# Side-chain swaps in a minibinder against ytfP

The target was the gamma-glutamylcyclotransferase family protein ytfP from Rhodobacterales.

Target sequence: MENDPFIGHRVFVYGTLRRGFVNNEATLAFRNGATFLSEGRVPGTMYSVGWYPALIEDGDGHVTGEVWEISEPGIMHLLDEYEGLFDEGPPEYQRAIRAVDTPTGPIDAWVYIYAHEVNPMHLIPTGNWADAFNDA

Starting minibinder: MIAEEFVRYIREGRFEDAFDIAANLDEEDFEKLKEYLKELKASEVSREKVREFGRYFLENQKKVNSRFFKENFSYIFYYLDKAARKR

Predicted starting complex, target first:
């Protein structure tokens, strides 16, 4: 009905949820229930895990993405489900607040951080998922 | 059934065959595939195979000339991932 504690919170997305990327029921619901604020980046390294990326908090690189503000109830729950926090067994991702570097300065936002090991051969050197996907 | 064949190819690791099915469906058959995948049981596909197929797709996506497929393929992966994550 009335209160979702995550309305007004910010989330940093760096993969399939980004503007101009893929459409499915989850990505469309997210983009309809949140407002784009800014492009940004966070420290970390990007790898591919199948058709979607993983952020590992190591190395000297940055991961490119977008900051969005949640405007509708249920959106954080939808994101948690999409990112596997409700999976049986260990979650695929975990979320934490991080400072996102943006053109107007740092913004605190939720970031989904990959919770499993990655294959080093699947590194995305630029940290930008567009480089793995953009010619689709 | 084309949708059952698609899932079987993924289960068997025959990713080129699965890719060829998905990339060549018309819109009507694509919608039927999506509906089939919504009902897919976790026992019919493993997370490992879905991830391997996803990687095959990334490596081969430039071979697809269908604008419809390029705009809609994520529905296929969305439902495959959901089914596989229930194990």
């Amino acid at each position: 009905m009335e209160n979702d504690p995550f309305i007004g919170h910010r989330v940093f997305v760096y993969g399939t949820l980004r503007r101009g990327f893929v459409n499915n029921e989850a990505t469309l619901a997210f983009r309809n229930g949140a407002t784009f604020l800014s492009e940004g980046r966070v420290p970390g390294t990007m790898y591919s895990v199948g058709w979607y990326p993983a952020l590992i908090e190591d190395g000297d690189g940055h991961v490119t993405g977008e900051v969005w503000e949640i405007s509708e109830p249920g959106i954080m729950h939808l994101l948690d489900e999409y990112e596997g926090l409700f999976d049986e067994g260990p979650p695929e991702y975990q979320r934490a607040i991080r400072a996102v570097d943006t053109p107007t300065g740092p913004i605190d936002a939720w970031v989904y951080i990959y919770a499993h090991e990655v294959n080093p051969m699947h590194l995305i050197p630029t940290g930008n998922w567009a480089d793995a996907f953009n010619d689709a | 059934m084309i949708a059952e064949e698609f899932v079987r190819y993924i289960r068997e690791g025959r990713f080129e065959d699965a890719f060829d099915i998905a990339a060549n469906l018309d819109e009507e058959d694509f919608e039927k595939l999506k509906e089939y995948l919504k009902e897919l049981k976790a026992s019919e596909v493993s997370r490992e195979k879905v991830r391997e197929f996803g990687r095959y797709f990334l490596e081969n996506q430039k071979k697809v000339n269908s604008r419809f497929f390029k705009e809609n393929f994520s529905y296929i992966f969305y439902y495959l991932d959901k089914a596989a994550r229930k194990r």

All structures and binding outcomes here were computed, and none was measured in an experiment.

## Helices 4 and 5 against the target's loops

The first step, K70E, left the ranking about where it was. Neither the lysine nor the glutamate held a steady target contact from this spot on binder helix 5, which probably explains why reversing the charge mattered so little. The starting design remained the current lead.

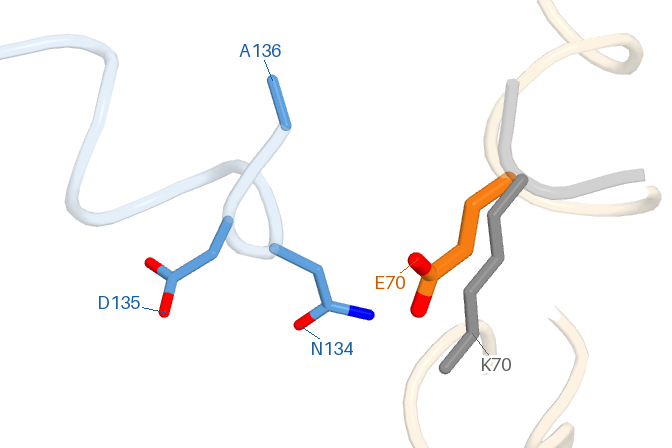
K70E near target N134, D135 and A136, with the old side chain gray, the new one orange and target residues blue. Here and below, any dashes link polar atoms that lie close in one sampled model; some don't hold up in repeat predictions, and the text doesn't count them.

With L58T+F73D+D81S, predicted affinity decreased sharply, and the swaps were dropped. On helix 4, L58 had rested against target W51 and W129. On helix 5, F73 had covered target V22 and F133, while D81 only grazed target W51 and Y52. The variant could not be placed reliably on the target. Putting polar groups against those hydrophobic surfaces was a plausible cause, though no swap was tested alone.

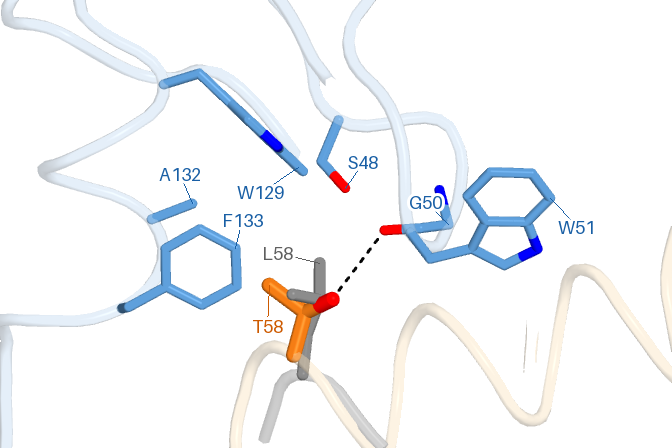
L58T among target G50, W51, W129 and F133.

K70L+F73I+Y75K ranked lower and was set aside. Position 70 still made no steady contact. I73 lost the phenylalanine's packing against target V22 and F133, and K75 reached target N24 but not N23, where the tyrosine had reached both. Isoleucine is hydrophobic too, so position 73 may need the ring's size and shape as well.

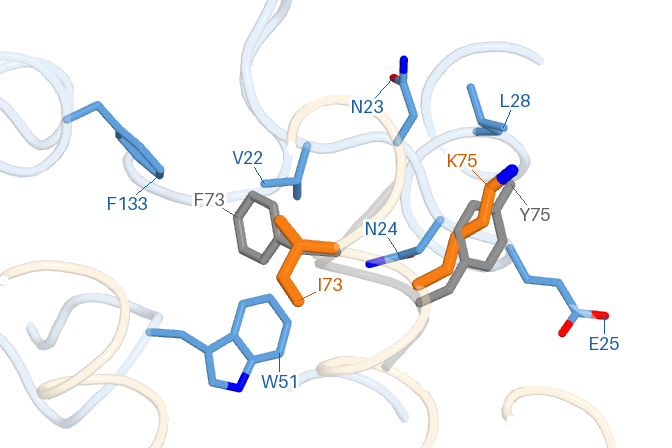
Y75K and F73I beside target V22, N23, N24 and F133.

## The S48–G50 stretch and the interface edges

R55L was superior by the score and became the current lead. From helix 4, the arginine had hydrogen bonded to target S48 and H122 and leaned on H122. Leucine gave up those bonds but lay along target S48, V49, G50 and H122. Broader packing apparently outweighed the polar contacts, perhaps because a flexible, charged side chain is costly to immobilize and strip of water.

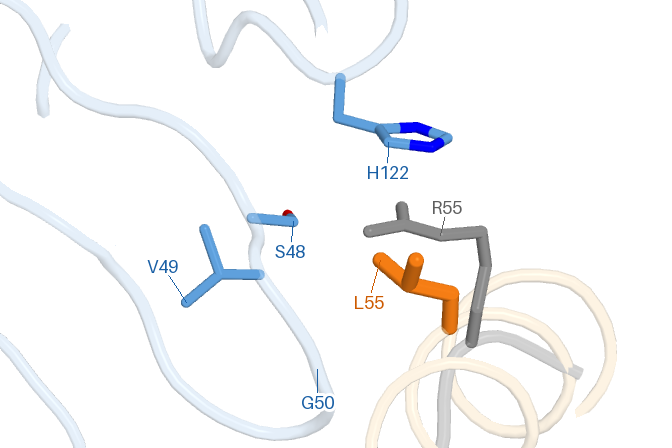
R55L against target S48, V49, G50 and H122.

The next step, K62E+D81N+R85E, was predicted to destabilize the complex severely and went no further. In the current lead, K62 touched target N134 and D81 hydrogen bonded to target W51. R85 bonded to the backbone of target E81 and Y82 and formed a salt bridge with target D87. No dependable binding arrangement emerged for the variant. Glutamate at 85 cannot donate those hydrogen bonds and would face a like charge, making it a suspect among the three swaps.

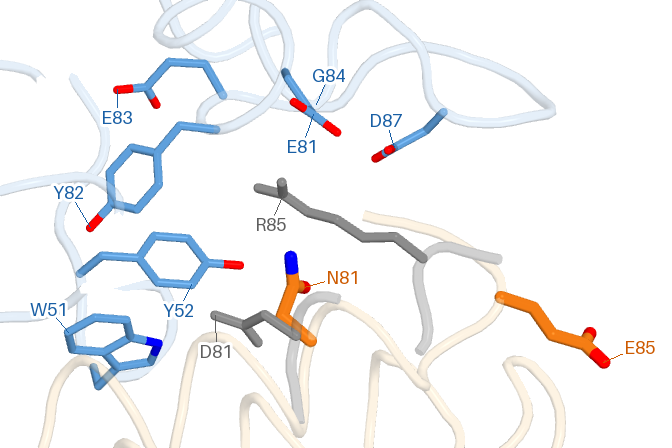
R85E and D81N, overlaid on the earlier design's pose, near target W51, E81, Y82 and D87.

V64I made no appreciable difference to the score and was not kept. This binder loop position had no steady target contact before or after gaining the extra carbon.

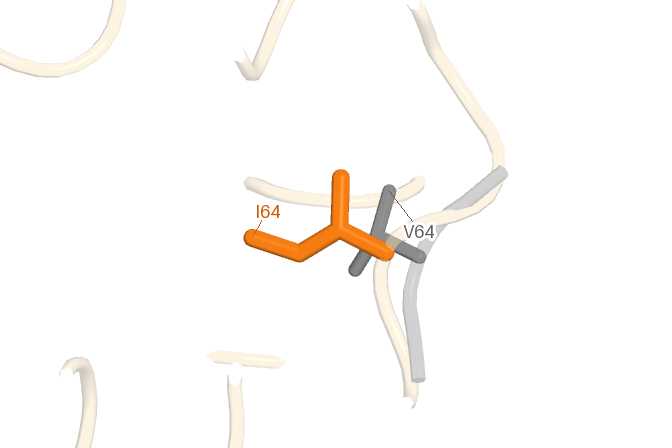
V64I, with no target residue close enough to draw.

Y75R+R87K also ranked level with the current lead, which stayed in place. R75 retained packing on target N24 but lost N23, and at the binder's C-terminus lysine touched target E88 as arginine had. The tyrosine thus looked dispensable, which pointed further toward F73I as the cause of the earlier K70L+F73I+Y75K result.

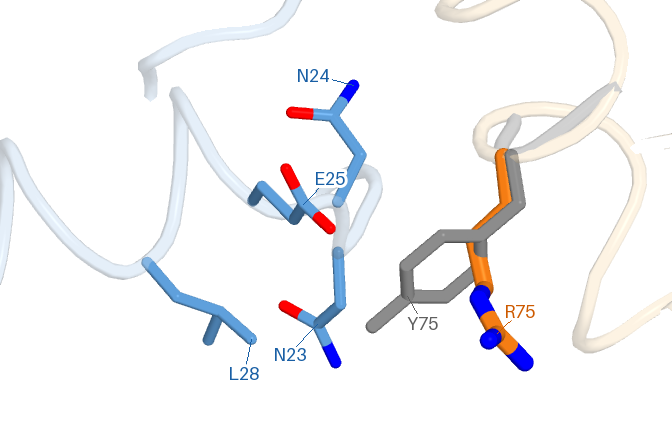
Y75R next to target N23, N24 and E25.

Predicted affinity increased with R47K+L55Y+Q61H, and all three swaps were carried forward. Y55 preserved the leucine's packing and added hydrogen bonds to the backbone of target S48 and G50. Elsewhere on helix 4, K47 lost the arginine's salt bridge to target D87, and H61 stayed against target F133 without the glutamine's bond to the A132 backbone. Binder L58 also lost contact with target W51. Tyrosine's pairing of a broad ring with a hydroxyl seemed the likeliest benefit, but it was not isolated.

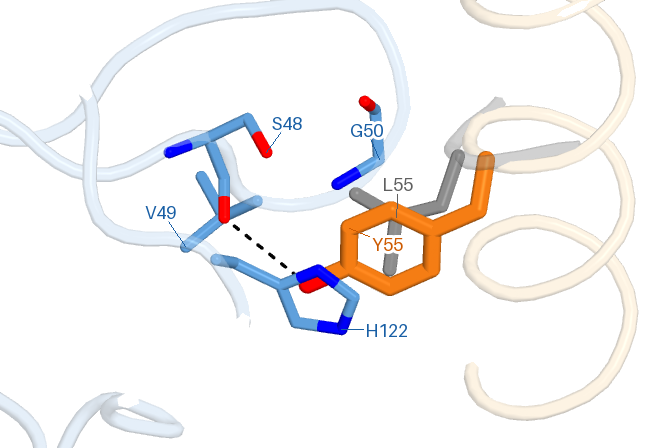
L55Y alongside target S48, V49, G50 and H122.

L58G+Y75H+R87L was far inferior by the score and was discarded. L58 had packed against target W129 and F133, whereas glycine merely brushed G50. H75 kept contact with target N24 and bonded to the N23 backbone, and L87 settled against target E88. Binder S74 gained a bond to target N24, but Y55 lost its hold on target S48, and binder R51 left target V49. Glycine removes hydrophobic bulk and tends to loosen helices, so L58G was the most plausible cause, consistent with the variant containing L58T.

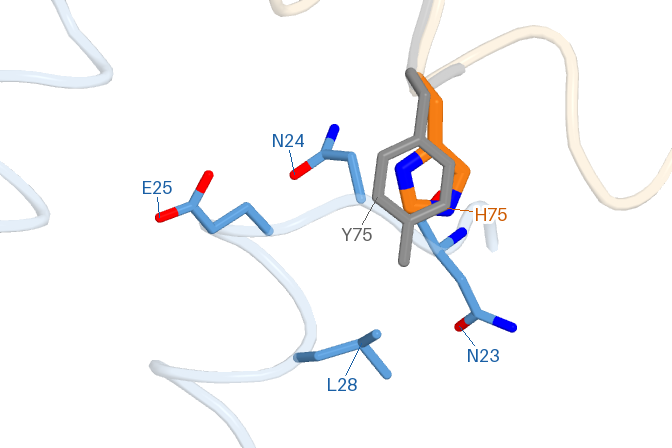
Y75H near target N23, N24 and E25.

## Around target N23 and W51

S74G+Y75T ranked higher and took over as the current lead. S74 had packed on target V22 and W51 and bonded to the N23 backbone, while Y75 had lain against N23 and N24. Both replacements only skimmed this target loop. The contacts did not explain the gain. Smaller residues may have let helix 5 sit more comfortably, but neither swap could be credited separately.

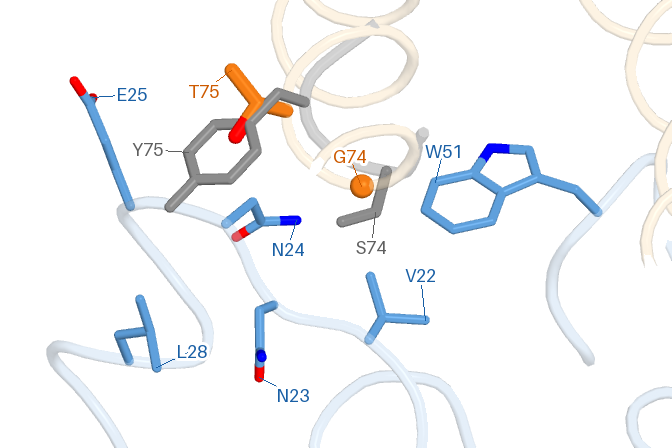
S74G and Y75T facing target V22, N23, N24 and W51.

A22V+F77W was computed to be favorable, and both swaps were retained. Binder position 22, on helix 2, had no steady target contact either way. On helix 5, W77 packed against target W51 as the phenylalanine had, while binder F57 newly met W51 and binder R51 met target G50. The larger indole may have filled out the aromatic cluster, although an indirect contribution from A22V remained possible.

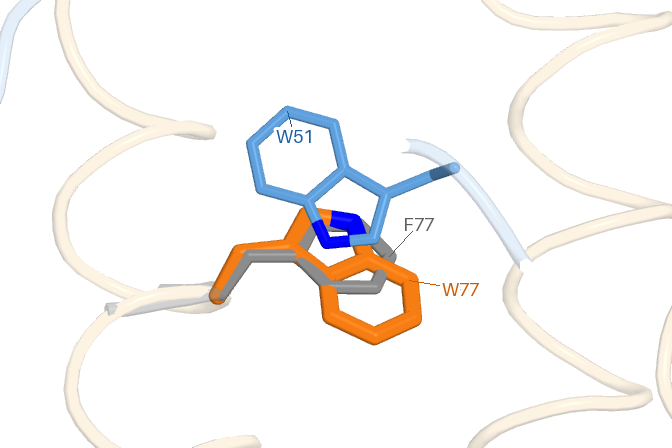
F77W against target W51.

K62H+E71D+W77F lowered predicted affinity, so the current lead stood. Position 62 shifted from target N134 to D135, and position 71 barely reached target N23 with either acid. F77 still touched target W51, but the contacts of binder F57 with W51 and binder R51 with target G50 disappeared. These were the same contacts that had arrived with the tryptophan.

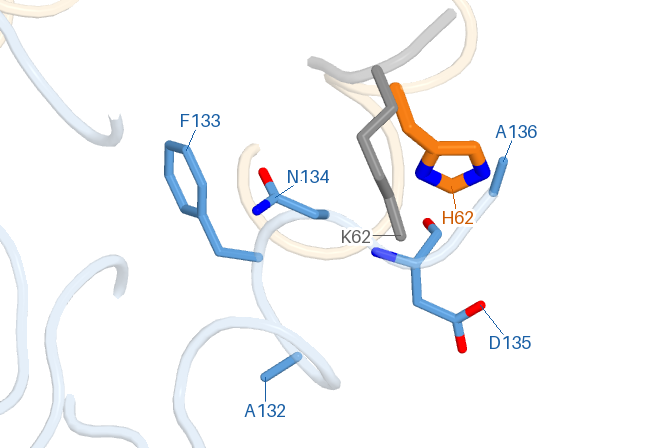
K62H near target F133, N134 and D135.

On its own, E71D was neutral by the score and was not adopted. Shortening this helix 5 side chain removed only a glancing contact with target N23. That suggested the previous step's decline came from K62H, W77F or both.

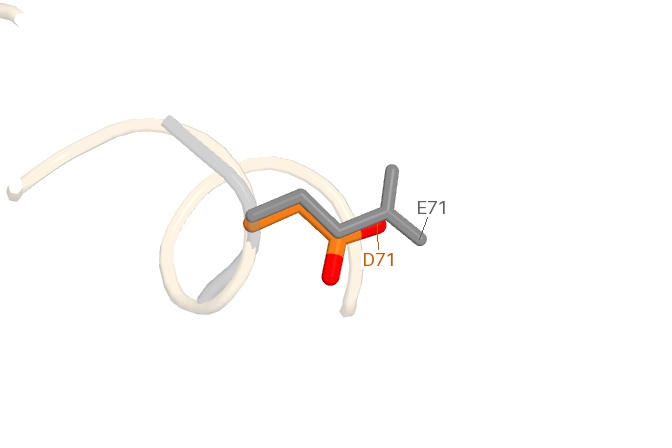
E71D, with no target residue within drawing range.

A42S+F57Y+W77F was predicted to destabilize the complex and was rejected. Binder loop position 42 stayed out of contact, and F77 still met target W51, but Y57 lost the phenylalanine's packing there. Binder R51 and Y55 lost, respectively, their packing and hydrogen bond at target G50, and K62 left target N134. New polar contacts, from K47 to target Y52 and E92 and from T75 to the target N23 backbone, apparently did not make up for these losses.

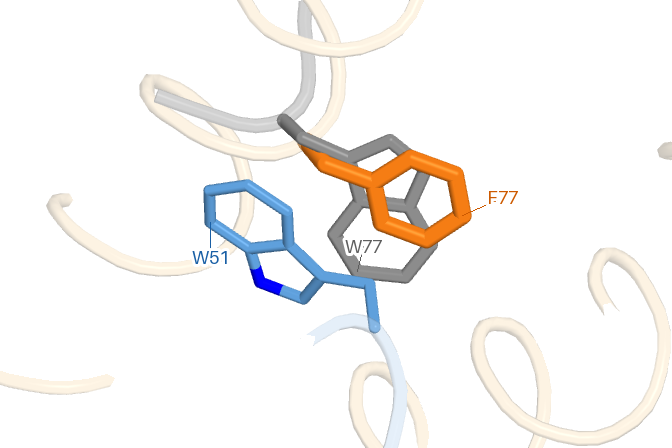
W77F beside target W51.

The ranking hardly moved with D17K, and the current lead was unchanged. Neither residue at this helix 2 position engaged the target steadily. Binder R51 lost its packing on target G50 here too, so that contact alone probably counted for little.

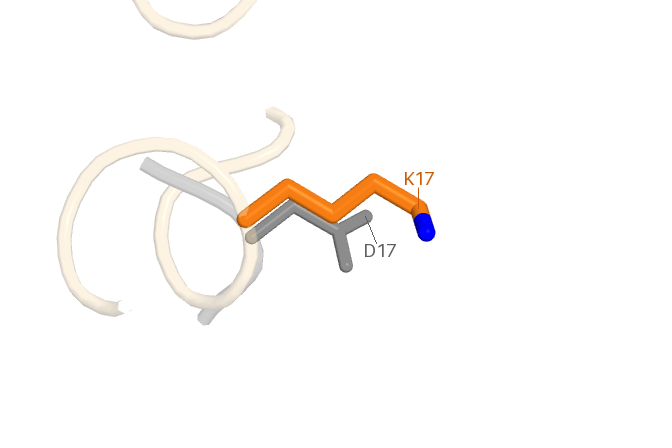
D17K, with no target residue near enough to show.

F73A+W77F was computed to be unfavorable and was not carried forward. Alanine did not reach target V22 and F133 as the ring had, while F77 kept contact with target W51. Binder R51 again left target G50, and packing on target E25 passed from binder Y78 to Y79. Every variant lacking F73 or reverting W77 had ranked lower, which argued for both aromatics, though always alongside other swaps.

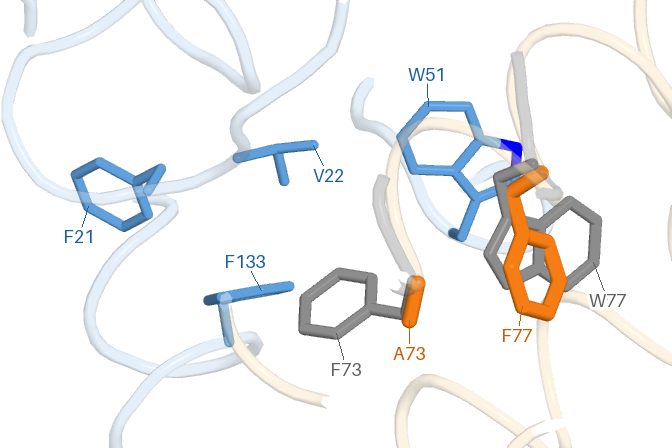
F73A and W77F near target F21, V22, W51 and F133.

## Position 55 and the binder's periphery

Y55T+R87M was inferior by the score and was dropped. Threonine only grazed target G50, W51 and H122, giving up the tyrosine's packing and backbone hydrogen bonds, and binder F57 lost target W51. M87 shed only a faint contact with target E88. The likelier problem was position 55, where threonine has a hydroxyl but seemingly lacked the reach of leucine or tyrosine.

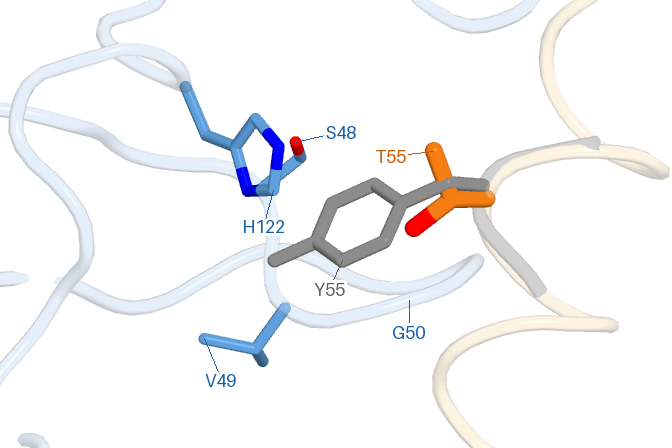
Y55T opposite target S48, V49, G50 and H122.

Predicted affinity held about steady with K82N+R87H, and neither swap was kept. On helix 5, N82 lost the lysine's light touch on target E81, while H87 brushed target E88 much as arginine had. Binder K62 gained a bond to the target A132 backbone without an evident net benefit.

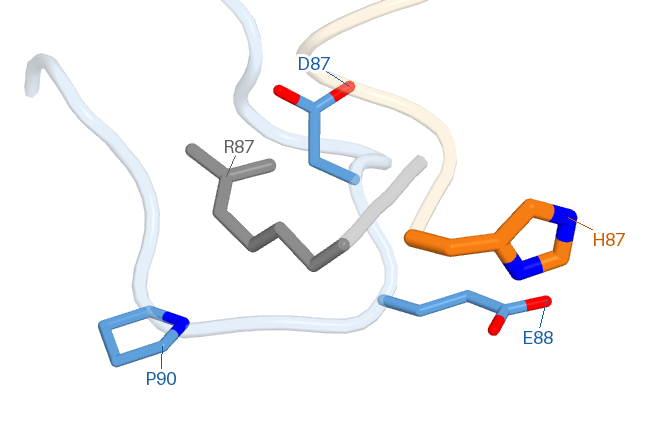
R87H near target D87, E88 and P90.

F15Y left the score essentially unchanged and was not adopted. Both rings, on helix 2, lacked steady target contacts, so the added hydroxyl apparently offered the interface nothing.

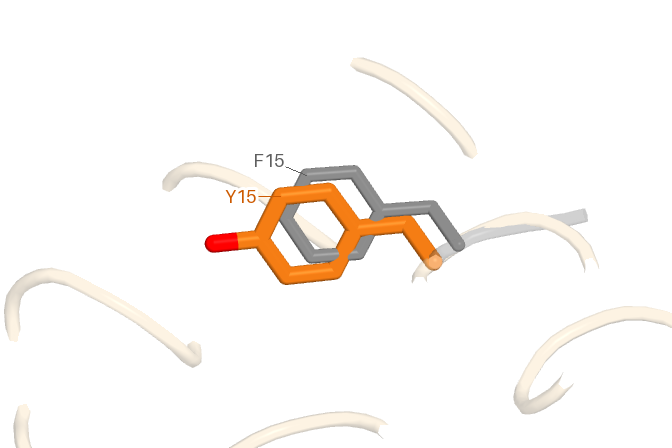
F15Y, with no target residue close enough to appear.

## The interface as a whole

The best design overall was the one reached with A22V+F77W. It differed from the start by A22V+R47K+R55Y+Q61H+S74G+Y75T+F77W, ranked far higher and had a confidently predicted interface.

Final minibinder: MIAEEFVRYIREGRFEDAFDIVANLDEEDFEKLKEYLKELKASEVSKEKVREFGYYFLENHKKVNSRFFKENFGTIWYYLDKAARKR

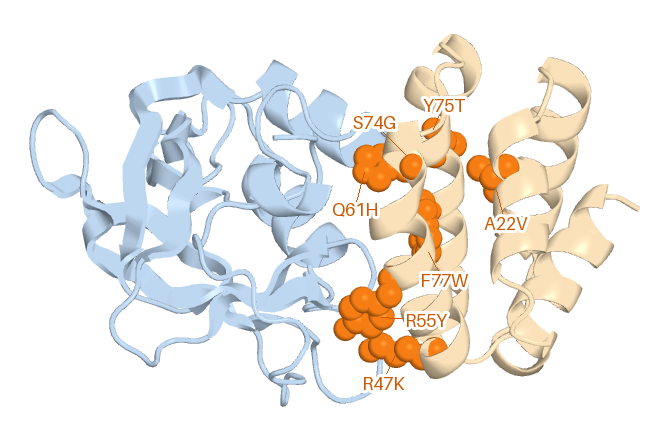
The final complex, with the target pale blue, the binder pale orange and side chains that differ from the start as orange spheres.

The predictions favored a hydrophobic center on helices 4 and 5, with binder F57 and W77 against target W51, L58 against W129 and F133, and F73 against V22 and F133. Position 55 did best with a side chain large enough to pack along target S48–G50 and H122, preferably tyrosine, which also bonded to the backbone. Small residues at 74 and 75 were favored as a pair beside the target's N23 loop.

Around that center, the favored design kept binder R51 and R85 paired with target E92 and D87, respectively. Binder D81 bonded to target W51, Y79 bonded to E25, Y78 packed on N24, E25 and Y82, and H61 and K62 met F133 and N134. These contacts were not tested individually.

The predictions argued against small or polar residues at 58, losing the ring at 73, shrinking 55 or 77, and placing an acid at 85, although all of that evidence came from combined swaps. Single swaps at binder positions 15, 17, 64, 70 and 71, away from steady target contact, made little computed difference.